# A minibinder against an HTH crp-type domain-containing protein

The starting design was a helical minibinder of 94 residues that laid its first helix across a largely helical surface of its target, an HTH crp-type domain-containing protein. All structures and effects on binding described here were computed, so they are plausible estimates rather than measurements.

Target: MFGFNIIKRYCDQNTDLLGTLHTILYNQINGRMATTLLYIDSFKQDYPEIFQLLSRKDIANFAGTSTESAVKLLKTVEKDGLIQLIEKNISIINYEALTEISKRG

Starting design: MSKKEREEAEREFAHEFGQFIRHMKIEIRILELGVELGAKKKYKDFLEFTEQAIKEKKKIFKEIIEEYGFDGKEYDEEMKELEEAFEKVKKAYQ

In silico complex, binder last:
């Protein structure tokens, strides 16, 4: 058999691929979407209903993408634990992570 | 300033410019919601805030474009489109 070093190399390659794909997903979490969410959120103190009033089409337009793409992206970001989607409302869970992503877009 | 340094500076400027345009589109949409909800008085101070932000950034961006020698045509055109959209919502508040 190839021994431990060969098995470790294949595991390292798969770990690197998964890490690369995860990084690509975060980079493809559109920096424009992160900027959009953070900016809208900054108005919630004065306009607490703001996320409920803005449609997914509105949010997509701000981010410069299609409504379908925006919905898929929001669900991916929720799955990663960065936001929570409740009906039309959007709650930011991890501000630090979204801020880092926003620097890319 | 080298050609490489100018290109890198414009990439950073374009990012900040695009982010500003996105932010103002959000603010304009919020102002439109104020009209649609029949709540113009509640959003009047926000209208003034948005107007001032556009005026201030337009001036700053023009100064940067001139200082660094960027081709300002596309930036000016996009700023003009933003200003037109803002004036449209501003008329609804008058």
């Amino acid at each position: 058999m190839f021994g431990f070093n060969i098995i470790k190399r294949y595991c390292d390659q798969n770990t690197d691929l998964l890490g690369t794909l995860h990084t690509i997903l975060y980079n493809q979490i559109n920096g424009r979407m992160a900027t959009t969410l953070l900016y809208i959120d900054s108005f919630k103190q004065d306009y607490p209903e703001i996320f409920q009033l803005l449609s997914r089409k509105d949010i997509a337009n701000f981010a410069g993408t299609s409504t379908e793409s925006a919905v898929k992206l929001l669900k991916t970001v929720e799955k990663d634990g960065l936001i929570q989607l409740i009906e039309k409302n959007i709650s930011i869970i991890n501000y630090e992570a979204l801020t880092e992503i926003s620097k890319r877009g | 300033m080298s050609k490489k340094e100018r290109e890198e500076a414009e990439r950073e400027f374009a990012h900040e410019f695009g982010q500003f345009i996105r932010h103002m589109k959000i603010e304009i949409r919020i102002l439109e919601l104020g009209v649609e909800l029949g709540a113009k008085k509640k959003y009047k101070d926000f209208l003034e805030f948005t107007e001032q932000a556009i005026k201030e950034k337009k001036k700053i961006f023009k100064e940067i474009i001139e200082e660094y020698g960027f081709d300002g045509k596309e930036y000016d055109e996009e700023m003009k489109e933003l200003e037109e959209a803002f004036e449209k919502v501003k008329k609804a508040y008058q």

Along that helix, Ile26 rested against target Thr36, Tyr39, Ile40 and Phe62, and Ile30 against target Phe43 and Ile50. Binder Glu27 hydrogen-bonded to target Tyr39, Arg29 formed a salt bridge with target Asp58, and Arg22 lay near target Arg32. Each design was made from, and compared with, the best one so far, called the reference.

1. The A14L/I21L variant showed better predicted binding and became the reference. Neither first-helix position touched the target consistently before or after, so direct contacts did not explain the gain. Elsewhere, binder Lys25 reached target Phe62, and binder Phe49 replaced Ile30 against target Phe43.

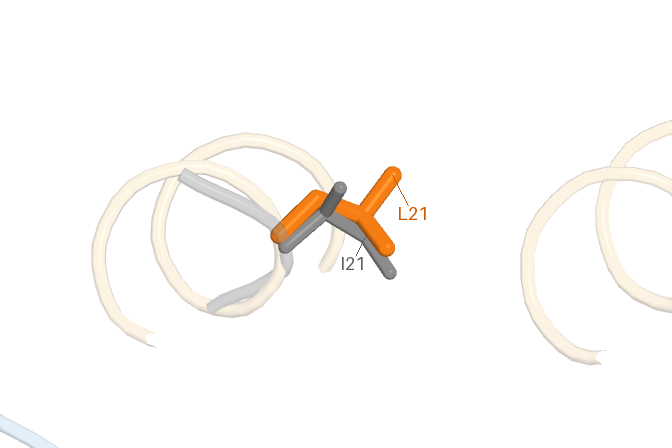
I21L, with the old binder laid onto the new pose, the old side chain gray and the new orange; target residues, blue in close-ups, were too distant to draw. Here and below, any dashes link polar atoms that lie close in one sampled model; only those that persist from model to model count as bonds in the text.

2. E7F/F46L was predicted to be favorable for binding, and both changes were kept. Binder Phe7 grazed target Ile6, whereas glutamate had made no steady contact. On the second helix, Leu46 kept contact with target Phe43 but gave up Tyr47. Binder Ile30 returned to target Phe43, perhaps because the smaller leucine left room.

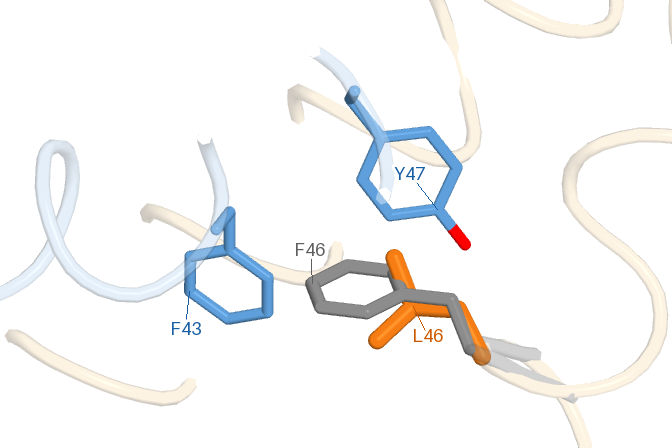
F46L beside target Phe43 and Tyr47.

3. Modeling suggested that, upon Q19L/R22W, the binder lost much of its affinity. Leu19 only brushed target Thr35, where glutamine had packed. Trp22 kept arginine's hydrogen bond to the backbone of target Phe62, but binder Ile26 left target Thr36 and Ile40, possibly displaced by the bulky ring nearby. Neither change was kept.

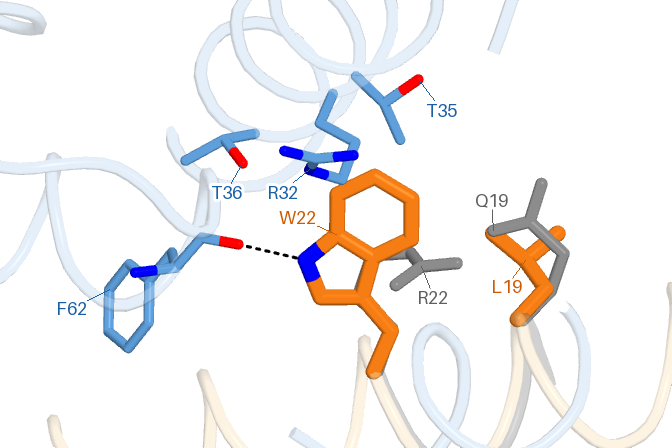
Q19L/R22W with target Arg32, Thr35, Thr36 and Phe62, the old binder laid onto the new pose.

4. With R29L/L33I, binding was expected to fall far below that of the reference, which stood. Binder Leu29 still touched target Asp58 and Phe62 but could not form arginine's salt bridge. One turn along, Ile33 kept target Leu53 and lost Leu54. Leaving the aspartate without its charged partner probably contributed.

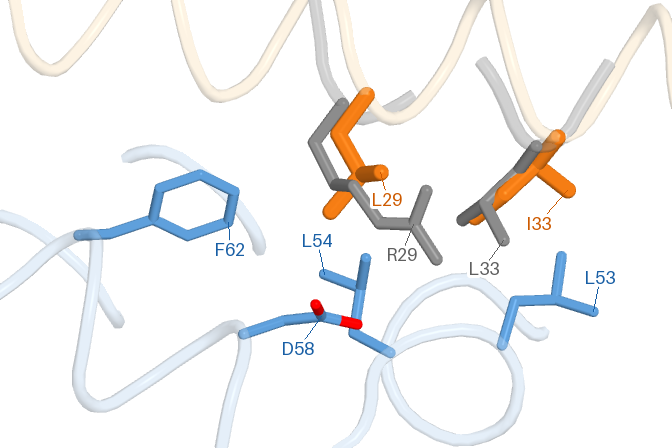
R29L/L33I among target Leu53, Leu54, Asp58 and Phe62.

5. The F7L/R22Y variant was predicted to bind far worse and was dropped. Binder Leu7 lost the light touch on target Ile6. Tyr22 met only target Arg32, giving up arginine's contacts with target Thr35 and Phe62, including the backbone hydrogen bond. A rigid ring may have fitted less readily than a flexible chain.

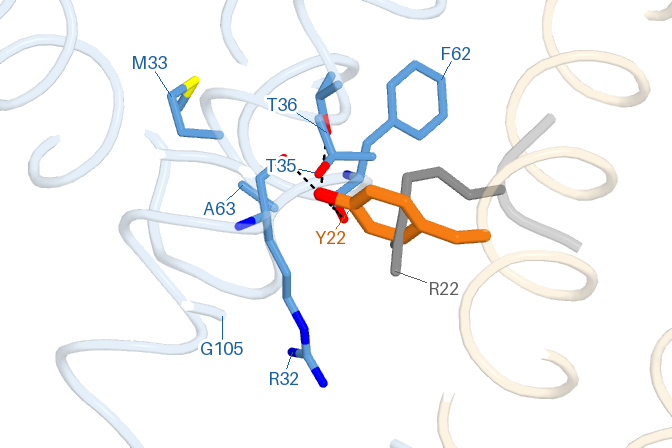
R22Y amid target residues including Arg32, Thr35, Thr36 and Phe62.

6. After L37M/L46F, the binder was predicted to bind about as before, and the reference stayed. Met37, like leucine, lay against target Leu53. Restored Phe46 regained target Tyr47, but binder Ile30 again left target Phe43, and Leu33 left target Leu54. Gains and losses apparently balanced.

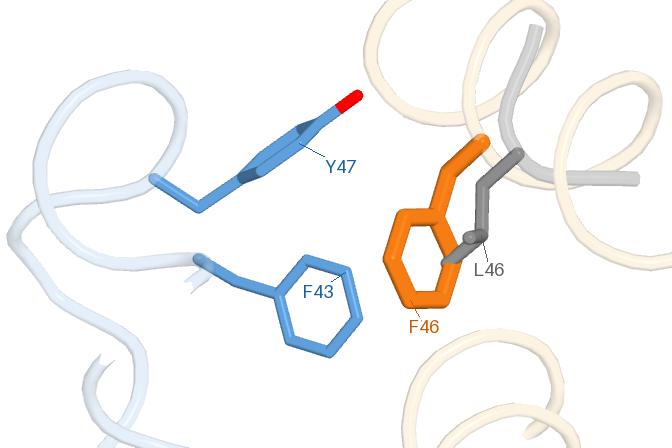
L46F beside target Phe43 and Tyr47.

7. The L14W/I26W variant showed much poorer predicted binding and was discarded. In the reference, Leu14 touched target Phe2, and Ile26 sat among target Thr36, Tyr39, Ile40 and Phe62. The variant could not be placed reliably. Tryptophan may have been too large for the latter site, although neither change was tested alone.

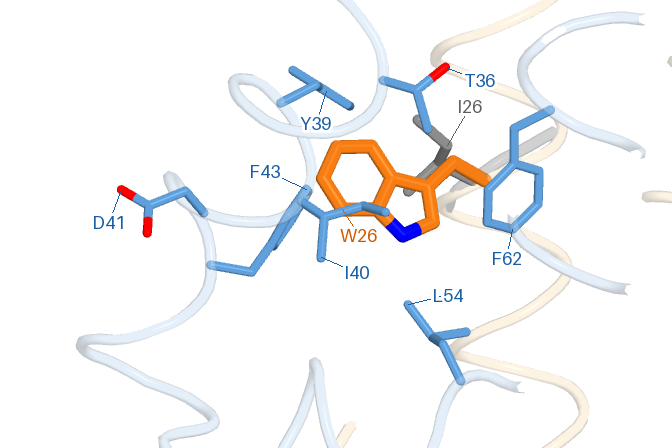
I26W laid onto the earlier pose, near target Thr36, Tyr39, Ile40 and Phe62.

8. I26F/E27A was computed to be highly unfavorable and was not kept. No dependable binding arrangement emerged. Phenylalanine may have crowded the site of binder Ile26, while alanine could not supply Glu27's hydrogen bond to target Tyr39.

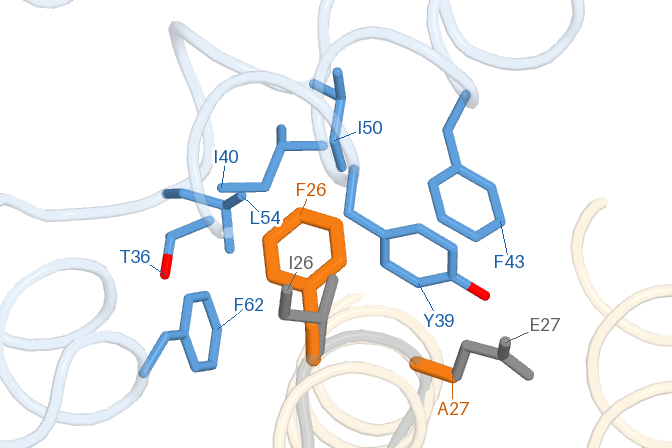
I26F/E27A laid onto the earlier pose, near target Tyr39, Ile40, Phe43 and Phe62.

9. Modeling suggested a large loss of affinity upon I26L/L46Y, so the reference stood. Binder Leu26 traded target Thr36 for Phe43, which Tyr46 touched as leucine had. The binder shifted, and its Arg22 lost the hydrogen bond to target Phe62. Since leucine and isoleucine match in size, branching at position 26 may have mattered, though the tyrosine could also have contributed.

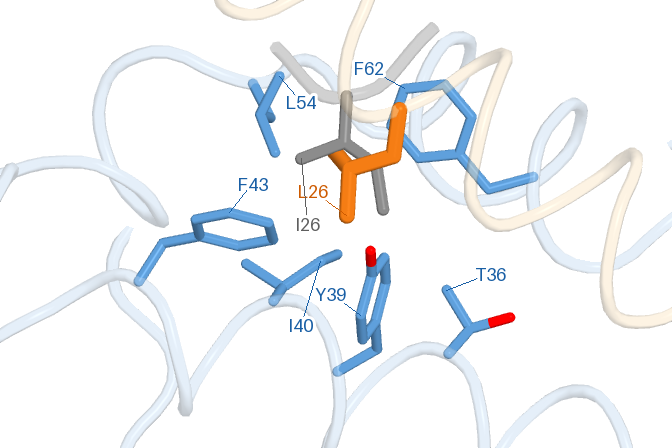
I26L among target Thr36, Tyr39, Ile40, Phe43 and Phe62.

10. With R22Y/K25D, binding was expected to drop steeply, and the changes were set aside. Binder Tyr22 hydrogen-bonded to target Thr36 and the backbone of Arg32 instead of Phe62, while Asp25, like lysine, skimmed target Phe62. The binder shifted and its Ile26 left target Thr36 and Ile40, which probably outweighed the new bonds.

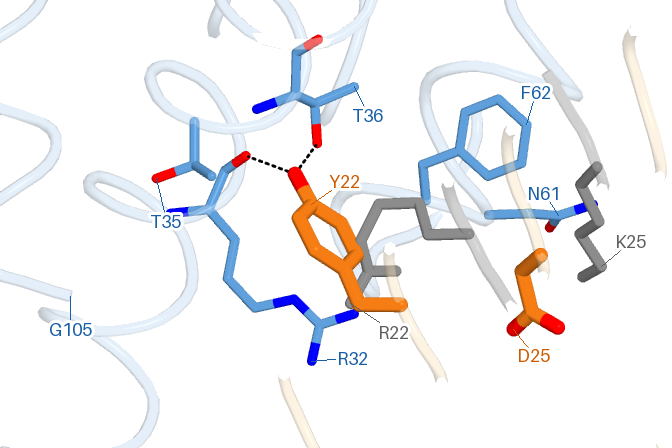
R22Y/K25D with target Arg32, Thr35, Thr36, Asn61 and Phe62.

11. The R22Y/E27D variant was predicted to bind much worse and was dropped. Binder Tyr22 hydrogen-bonded to target Arg32 but lost Thr35 and the bond to Phe62. The shorter Asp27 kept the hydrogen bond to target Tyr39 without reaching Phe43. Tyrosine at 22 had now fared poorly alongside three different changes, making it the likelier cause.

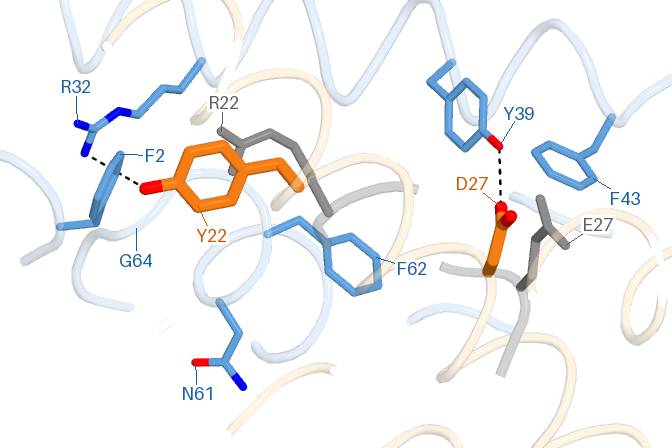
R22Y/E27D with target Arg32, Tyr39, Phe43 and Phe62.

12. After R22V/D71P, the binder was predicted to bind tighter and became the reference. Val22 nestled against target Arg32, Thr35 and Thr36, giving up the backbone hydrogen bond but removing a positive charge beside the target's arginine. In a binder loop, Pro71 met target Arg9, where aspartate had made no steady contact. Binder Glu10 gained a salt bridge with that same Arg9, while Leu33 and Leu37 loosened from target Leu54 and Leu53. Charge relief and compact packing plausibly helped, but neither change was isolated.

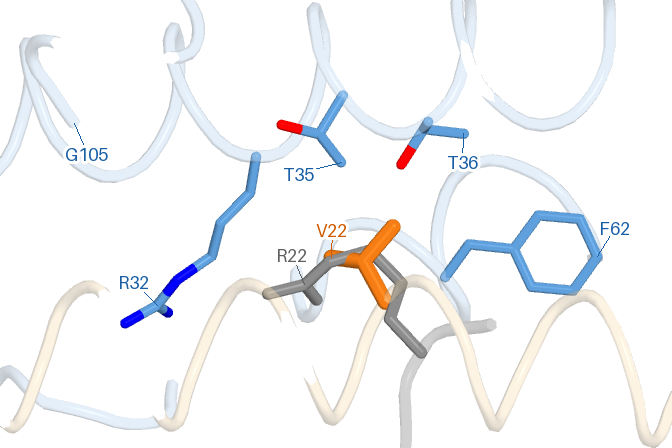
R22V with target Arg32, Thr35, Thr36 and Phe62.

13. The E10M/I30T variant showed far poorer predicted binding and was discarded. Its placement was uncertain. Methionine could not reproduce binder Glu10's salt bridge with target Arg9 or its hydrogen bond to target Tyr10, and threonine put a hydroxyl where Ile30 had met nonpolar target Phe43 and Ile50. Either could have been costly.

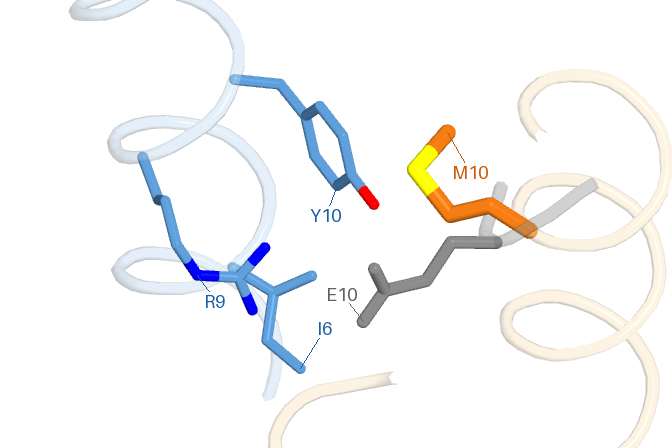
E10M laid onto the earlier pose, near target Ile6, Arg9 and Tyr10.

14. I30V/Y75H was computed to be strongly unfavorable and was not kept. No reliable complex resulted. Valine shortened the side chain facing target Phe43 and Ile50, and histidine replaced a third-helix tyrosine that had covered target Phe2 and Ile6. Both changes probably reduced hydrophobic packing.

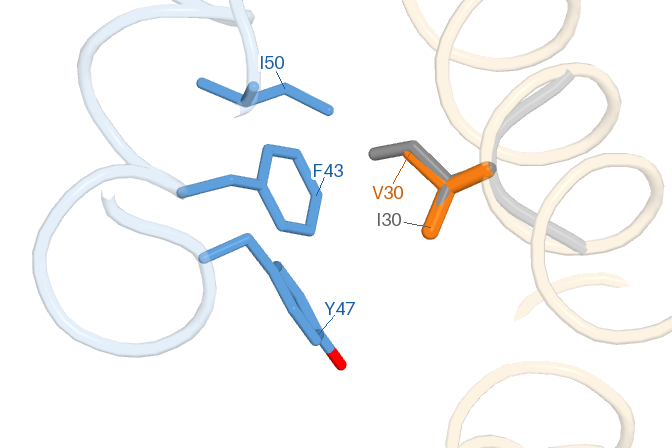
I30V laid onto the earlier pose, near target Phe43, Tyr47 and Ile50.

15. Modeling suggested that H23T/E27Y cost much of the affinity, and the reference stayed. Binder His23 and Glu27 had both lain against target Tyr39, the glutamate also hydrogen-bonding to it. A shorter side chain and a bulkier one may have spoiled that fit, though the variant's contacts could not be assigned with confidence.

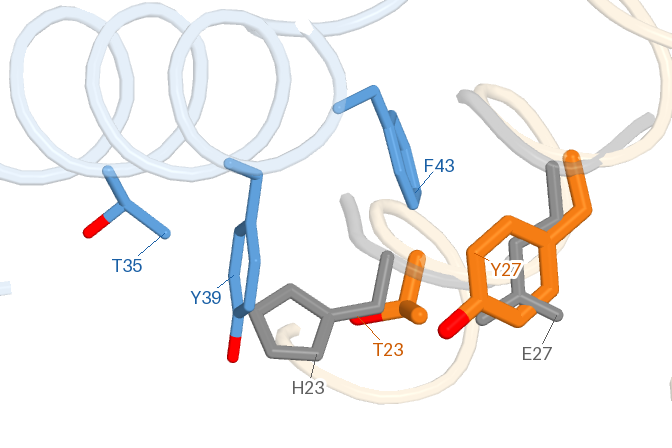
H23T/E27Y with target Thr35, Tyr39 and Phe43.

16. With E27Y/L33F, binding was expected to decrease sharply, and neither change was kept. Binder Leu33 had only grazed target Ile50, Leu53 and Leu54, while Glu27 had bonded to target Tyr39. Without a trustworthy placement the cause remained unclear, though E27Y was shared with the previous design.

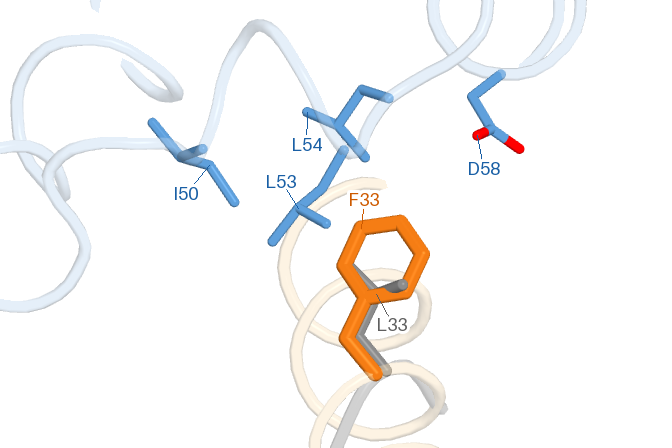
L33F laid onto the earlier pose, near target Ile50, Leu53, Leu54 and Asp58.

The best overall was design 12, which carried E7F/A14L/I21L/R22V/F46L/D71P. It had a confidently modeled interface and was predicted to bind far better than the start.

Final design: MSKKERFEAEREFLHEFGQFLVHMKIEIRILELGVELGAKKKYKDLLEFTEQAIKEKKKIFKEIIEEYGFPGKEYDEEMKELEEAFEKVKKAYQ

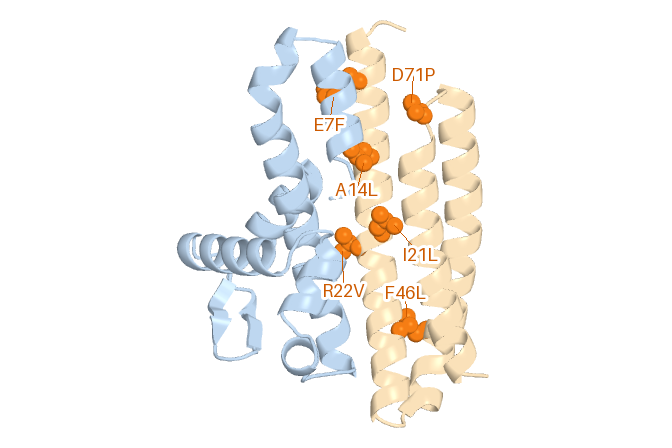
The final complex, with the target pale blue, the binder pale orange and side chains differing from the start as orange spheres.

Against this target, the predictions favored a first helix with isoleucines at 26 and 30 on the hydrophobic surface around target Ile40, Phe43, Ile50 and Phe62. They favored keeping binder His23 and Glu27 at target Tyr39, Arg29 opposite target Asp58, and Glu10 opposite target Arg9, with a small, uncharged valine at 22 beside target Arg32. Binder Phe7, Leu14, Leu21, Pro71 and Tyr75 added nonpolar cover over the target's N-terminal segment. The predictions disfavored designs with aromatic rings at binder positions 22, 26 or 27, leucine at 26, smaller side chains at 30, or either salt bridge removed. Because changes came in pairs, these preferences for single positions remained inferences.